A surface where a few aliphatic side chains lie among histidines, glutamines and acids poses a chemical problem: a binder must cover the nonpolar patches while replacing the water it strips from the polar ones. Here that surface belonged to the protein component of ribonuclease P from Bacteroidales, and the binder was a nanobody. All structures and binding effects below were computed rather than observed.

Target sequence: MADARPHSLPKSERLCSRKALQRLFTGSRRSVSVFPIRAVFAGSEKPGIRILVSVGKRHFKRAVRRNRVKRQLREAYRLNKQILRDWEGGLDIAFLWNTAEILPTRAVMLKMQHLLHRIHESASPAK

Starting nanobody: EVQLVESGGGLVQPGGSLRLSCVGSGRIDDFLFMGWYRQAPGQEPEFLARIYESGSTYYADSVKGRFTISRDLAKSTVYLQMDYLKPEDTAVYYCNALELGSTNIAWGQGTQVTVSS

A model of the two together, with the target as the first chain:
Amino acid sequence: MADARPHSLPKSERLCSRKALQRLFTGSRRSVSVFPIRAVFAGSEKPGIRILVSVGKRHFKRAVRRNRVKRQLREAYRLNKQILRDWEGGLDIAFLWNTAEILPTRAVMLKMQHLLHRIHESASPAK
Amino acid sequence: EVQLVESGGGLVQPGGSLRLSCVGSGRIDDFLFMGWYRQAPGQEPEFLARIYESGSTYYADSVKGRFTISRDLAKSTVYLQMDYLKPEDTAVYYCNALELGSTNIAWGQGTQVTVSS
Repeated sequence: MADARPHSLPKSERLCSRKALQRLFTGSRRSVSVFPIRAVFAGSEKPGIRILVSVGKRHFKRAVRRNRVKRQLREAYRLNKQILRDWEGGLDIAFLWNTAEILPTRAVMLKMQHLLHRIHESASPAK
Repeated sequence: EVQLVESGGGLVQPGGSLRLSCVGSGRIDDFLFMGWYRQAPGQEPEFLARIYESGSTYYADSVKGRFTISRDLAKSTVYLQMDYLKPEDTAVYYCNALELGSTNIAWGQGTQVTVSS
């Protein structure tokens, strides 16, 4: 069983809806963390999974460093998003970077992998 | 790359039971999860069950209460116990796994399950 494009990140998978962002940060939402990445996520009426990445100025004053971490996060998601392929319904996710340290790309990939695993595991019943 | 081999498929009467096995070539405690999918001809693959590294399990609604995923770490094996089988359960059943650090989910070759009188 093979996906034609298992690691692509098309424009439709980017979270940019104003309503979706408001719901994600002000309403019923869930959170999991695998330091230094925190994920905030909520179900969506729109099918499919959409993501955004956020790297704050309080961690990196220079935009070039923030953009480097954003690229690492997007790449790590793209390589691991198949972990969520069987999520039922729509899902909106914001990934938040919570350190002033830049990690090696493989470390970010592994942290994202664990994080997505925990997001999916959160759908299971308690116990 | 890990190799997965399913077994235990076959012909069974409606209402019957089967237990599928999936043996991995490595230590399964290195996997973030292992799970089962099925695919009938002309249909999209259907998720059935997943067992996480923690031992937690997750089931599709269509099989909840009838199918049970479990594992034996010493044998590097994951099982799918299927009870109260129906003709609509007829499909090729695939085991899958994601090894920590891999960017690709590994899939077995599949085992045929046919539920027919």

Residues are numbered sequentially along each chain, not by an antibody scheme. Every mutation was in the nanobody, and each step was built on and compared with the current lead, the best design up to that point.

## Step 1: Y58R

In CDR2, Tyr58 lay against target His120, Ala123 and Ser124. Y58R was predicted to weaken binding, and the starting design remained the lead. The variant had no reliable bound structure, so its contacts were unknown. A flexible, charged arginine was probably a poor substitute for a flat ring on this patch.

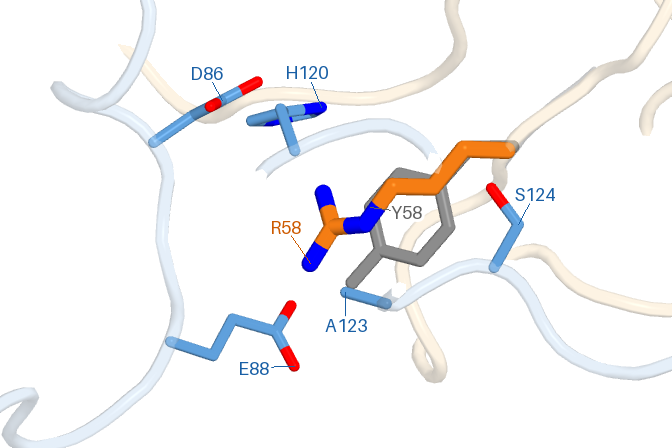
Y58R near target Asp86, His120, Ala123 and Ser124, with the old side chain gray, the new one orange and target residues blue. In every panel, a dashed line is a polar contact in that particular model; the text goes by what most predictions agree on, which may be fewer bonds.

## Step 2: Y58L

Y58L replaced the same ring, beside target His120, with an aliphatic group. The variant was likely a poorer binder than the current lead and was dropped. Again no clear binding mode emerged. Because leucine is nonpolar, the result suggested that tyrosine offered more than hydrophobicity, perhaps its breadth and reach.

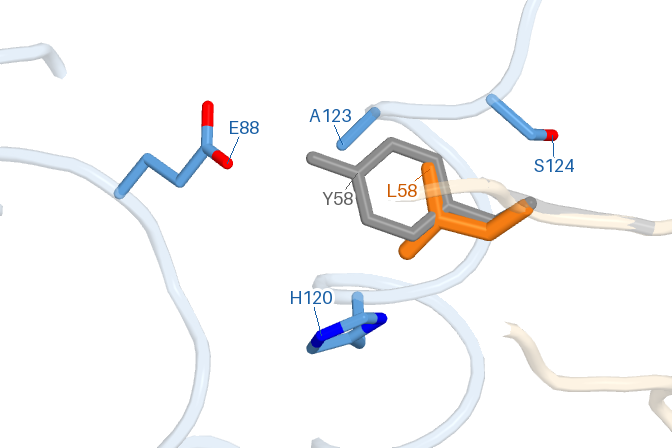
Y58L overlaid on the earlier complex, near target His120, Ala123 and Ser124.

## Step 3: R50Y and Y52V

Both mutations fell in CDR2. Arg50 formed a salt bridge with target Asp86, hydrogen-bonded to the Ile83 backbone and touched His120. Tyr52 rested on target His117, His120 and Glu121, hydrogen-bonding to the backbone and side chain of His120. The pair probably cost affinity and was rejected. The complex could not be modelled with confidence. Tyrosine cannot form arginine's ion pair, and valine lacks a ring and hydroxyl, so either change could have been responsible.

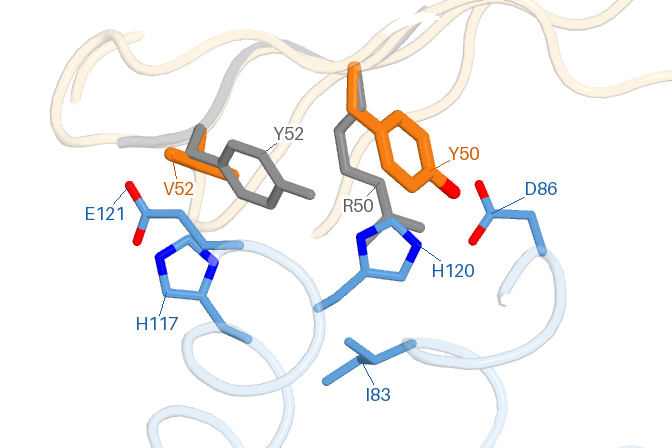
R50Y and Y52V overlaid on the earlier complex, near target Ile83, Asp86, His117, His120 and Glu121.

## Step 4: F33Y

F33Y added a hydroxyl to Phe33, a CDR1 residue that sat against target Ile83. The computed effect was unfavorable for binding, and phenylalanine stayed. The variant's placement was uncertain, but a hydroxyl buried beside a nonpolar side chain may have lost its water without finding a partner.

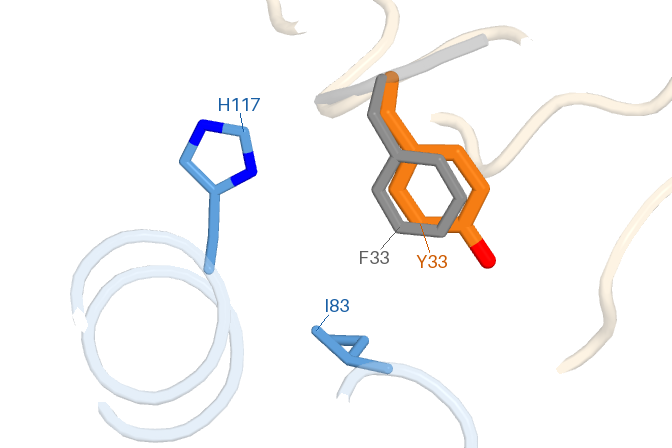
F33Y near target Ile83 and His117.

## Step 5: Y52L

Y52L changed only Tyr52, the ring lying across target His117, His120 and Glu121. Predicted affinity fell, and the lead was unchanged. No dependable structure resulted. Leucine could neither supply an aromatic face nor hydrogen-bond to His120 through its side chain, and either loss might have mattered.

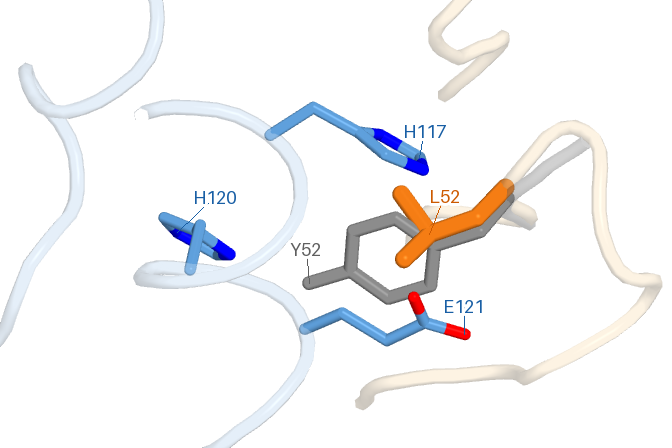
Y52L overlaid on the earlier complex, near target His117, His120 and Glu121.

## Step 6: R50L, S56R and T57L

In CDR2, Arg50 paired with target Asp86, Ser56 touched and hydrogen-bonded to Glu121, and Thr57 only grazed Ser124. Together the mutations were expected to weaken binding, and none was kept. The binding mode was unresolved. As in step 3, losing the salt bridge was a plausible cause, but Arg50 was never changed alone.

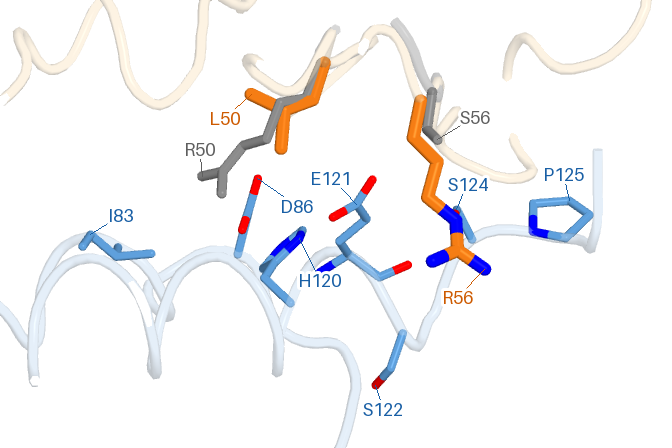
R50L and S56R overlaid on the earlier complex, near target Ile83, Asp86, His120 and Glu121.

## Step 7: S56N

S56N replaced the serine hydroxyl that bonded to target Glu121 with an amide. This variant was likely a better binder and became the current lead. Asn56 kept the hydrogen bond but no longer packed against Glu121, while framework Tyr37 gained contact with target Met1. An amide is a good donor to a carboxylate and may have offered better geometry, although the contacts did not clearly explain the gain.

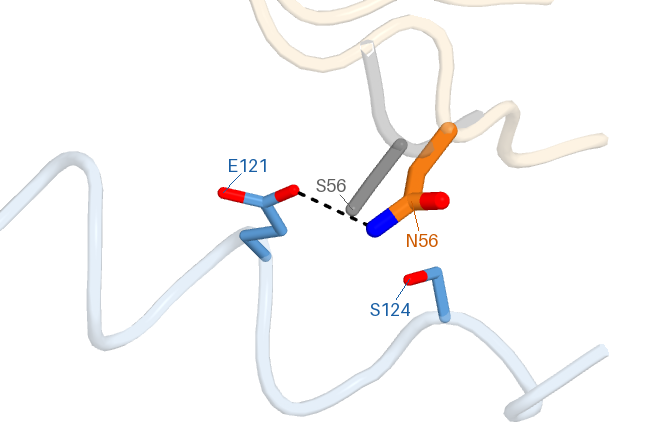
S56N near target Glu121 and Ser124.

## Step 8: S54Y

Ser54, also in CDR2, was another hydrogen-bond partner of target Glu121. S54Y probably brought a large loss in affinity and was discarded. No credible complex was obtained. Tyrosine carries its hydroxyl much farther from the backbone, so it may have broken the bond and crowded a space suited to a small residue.

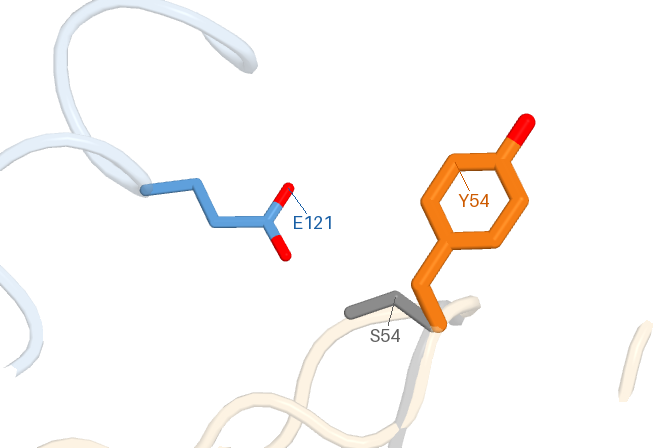
S54Y overlaid on the earlier complex, near target Glu121.

## Step 9: E53D, L100F and T103N

Glu53 in CDR2 brushed target His117. In CDR3, Leu100 rested on target His114, while Thr103 now touched Leu79 and made a backbone hydrogen bond with His7. The combination was computed to be strongly unfavorable for binding and was set aside. Without a trustworthy structure, the loss could not be assigned to any one mutation.

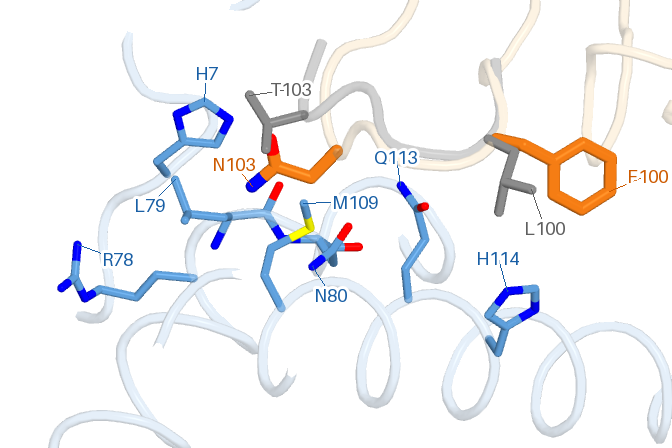
L100F and T103N overlaid on the earlier complex, near target His7, Leu79, Gln113 and His114.

## Step 10: L100I

L100I exchanged the leucine on target His114 for its isomer. Predicted affinity rose, and the variant took over as the current lead. Ile100 made only glancing contact with target Gln113 and His114, so closer packing did not account for the result. Branching nearer the backbone may instead have steadied CDR3.

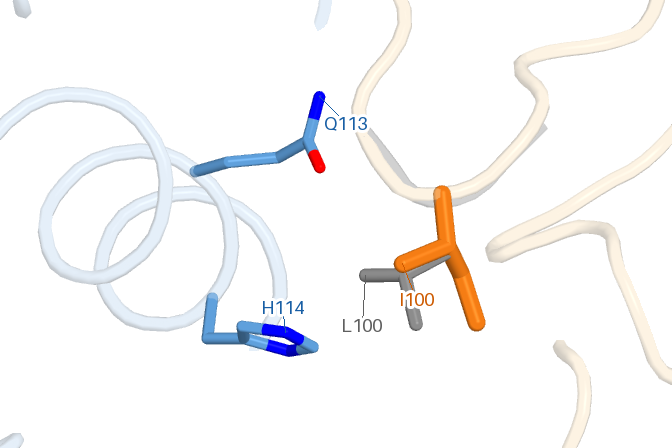
L100I near target Gln113 and His114.

## Step 11: L98F, N104R and I105F

Within CDR3, Leu98 contacted target Ile83, Asn104 skimmed His7, and Ile105 lay against Gln82. The mutations had no appreciable net effect on predicted binding and were not adopted. Phe98 spread across target Gln82, Ile83 and Gln113, Phe105 reached Gln82 and Ile83, and Arg104 scarcely met Gln82. Elsewhere, the nanobody gained contacts with target His117 and Pro125 but lost that with Leu79. Gains and costs may have cancelled.

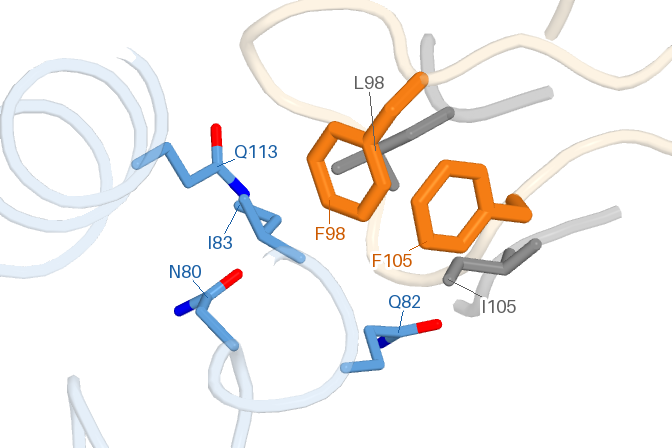
L98F and I105F near target Gln82, Ile83 and Gln113.

## Step 12: E53D, S54F and Y58R

In CDR2, Glu53 lightly touched target His117, Ser54 bonded to Glu121, and Tyr58 covered His120 and Ser124. The triple variant was likely a far poorer binder than the current lead, which stood. Its orientation on the target was uncertain. The result agreed with steps 1 and 8, where arginine at 58 and a ring at 54 were each disfavored, but revealed little about E53D.

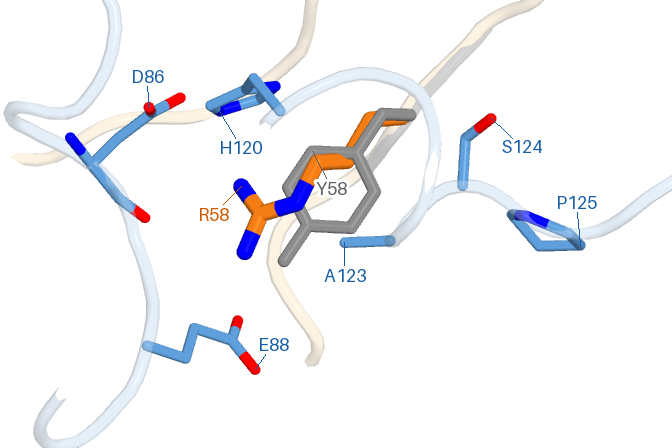
Y58R overlaid on the earlier complex, near target Asp86, His120, Ser124 and Pro125.

## Step 13: E53D and I105F

These mutations shortened Glu53, at the edge of target His117, and enlarged Ile105, on Gln82. The pair probably gained affinity, and both were carried forward. Asp53 hydrogen-bonded to target His117 despite lying near the like-charged Glu121, and Phe105 kept the Gln82 contact. Nanobody Phe33 also reached target His117, and Leu98 reached Gln113. The shorter acid may have been better placed for the histidine, though neither mutation was tested alone.

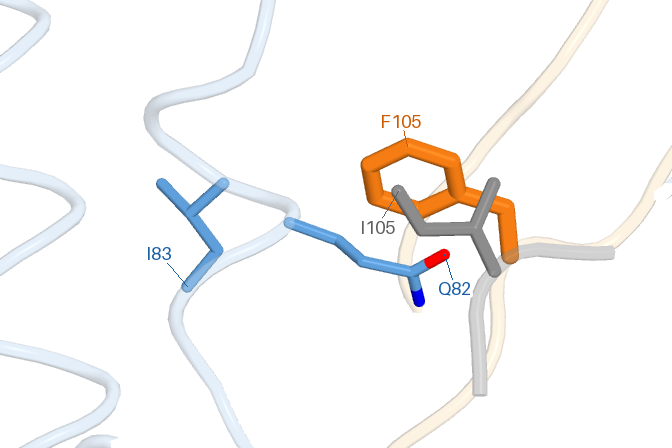
I105F near target Gln82 and Ile83.

## Step 14: F31L, L98F and E99R

Phe31 in CDR1 had no lasting contact with the target. In CDR3, Leu98 lay on target Ile83 and Gln113, and Glu99 just reached Gln113. The computed effect was favorable, and all three mutations entered the current lead. Each new residue kept much the same relationship to the target as its predecessor. Nearby, Ile100 settled onto target Gln113 and His114, and the Thr103 backbone switched from His7 to Gln82, with loss of the Leu79 contact. CDR3 may have seated better, but no single mutation could be credited.

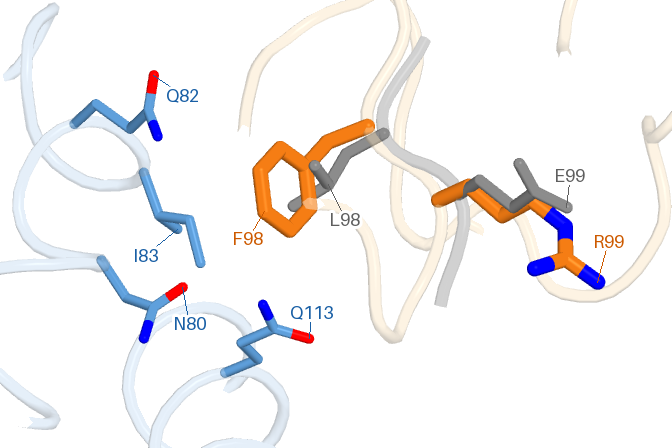
L98F and E99R near target Gln82, Ile83 and Gln113.

## Step 15: Y52F

Y52F removed only the hydroxyl from Tyr52, which hydrogen-bonded to target His120. Predicted affinity dropped, and tyrosine was retained. Phe52 still lay across target His117, His120 and Glu121, and Tyr58 gained contact with Asp86, but the hydrogen bonds to His120 were gone. Together with step 5, this suggested that packing alone was insufficient here and that the hydroxyl contributed.

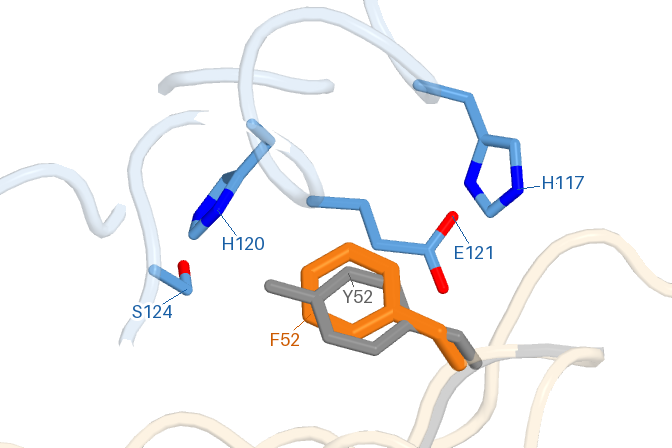
Y52F near target His117, His120 and Glu121.

## Step 16: F98Y, R99E and I100Y

In CDR3, Phe98 covered target Ile83 and Gln113, Arg99 grazed Gln113, and Ile100 now nestled against Leu110, Gln113 and His114. The mutations were predicted to weaken binding and were not kept. Tyr98 added a hydrogen bond to target Asn80 and contact with Gln82, and Glu99 stayed peripheral. Tyr100, however, left Leu110 and only skimmed Gln113 and His114. That lost packing may have outweighed the new bond, although the charge reversal at 99 could also have contributed.

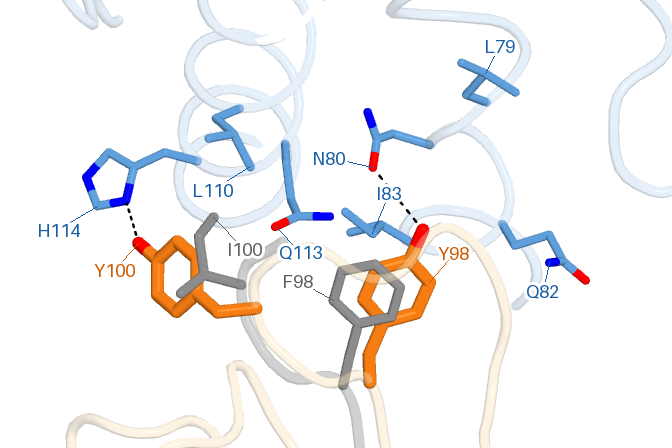
F98Y and I100Y near target Asn80, Ile83, Leu110, Gln113 and His114.

## Step 17: D53T and Y58R

In CDR2, Asp53 bonded to target His117 near Glu121, while Tyr58 spanned Trp87, His120, Ser124 and Pro125. The variant was likely a much poorer binder than the current lead and was rejected. Thr53 removed the like-charge pairing but lost the His117 bond. Arg58 hydrogen-bonded to the target Glu121 backbone and still touched Ser124, but gave up Trp87, His120 and Pro125. New contacts from Tyr37 to target Asp86 and Asn56 to Glu121 apparently did not compensate. Losing the broad ring was a likely contributor, consistent with steps 1 and 2.

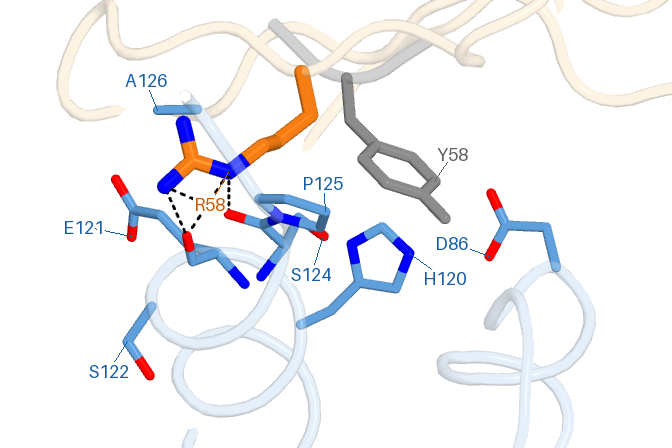
Y58R near target His120, Glu121, Ser124 and Pro125.

## What the target asked of a binder

The best design was the lead from step 14, carrying F31L, E53D, S56N, L98F, E99R, L100I and I105F. It was predicted to bind far better than the starting nanobody, with a confidently modelled interface.

Final nanobody: EVQLVESGGGLVQPGGSLRLSCVGSGRIDDLLFMGWYRQAPGQEPEFLARIYDSGNTYYADSVKGRFTISRDLAKSTVYLQMDYLKPEDTAVYYCNAFRIGSTNFAWGQGTQVTVSS

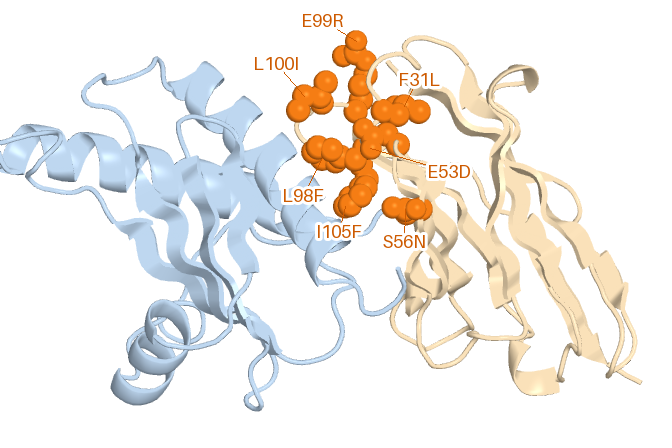
The whole final complex, with the target pale blue, the nanobody pale orange and side chains that differ from the start as orange spheres.

In CDR2, the predictions favored precise polar contacts flanked by aromatic rings. Tyr52 bonded to target His120, Tyr58 covered the patch from Trp87 to Pro125, and the small polar Ser54 and Asn56 met Glu121. Arg50 paired with target Asp86 and Asp53 bonded to His117, although the support for these two came only from combined mutations.

Around target Ile83, the preferred design used nonpolar rings, Phe33 and Phe98, with Phe105 on neighboring Gln82. Compact, branched Ile100 suited target Leu110, Gln113 and His114. Backbone hydrogen bonds from Leu32 to target His117, and from CDR3 to Gln82 and Gln113, further supported the interface.

The predictions argued against adding a hydroxyl at 33, removing the one at 52, placing a ring at 54, or substituting arginine or leucine at 58. Less certainly, they disfavored losing the positive charge at 50 or introducing an aromatic residue at 100.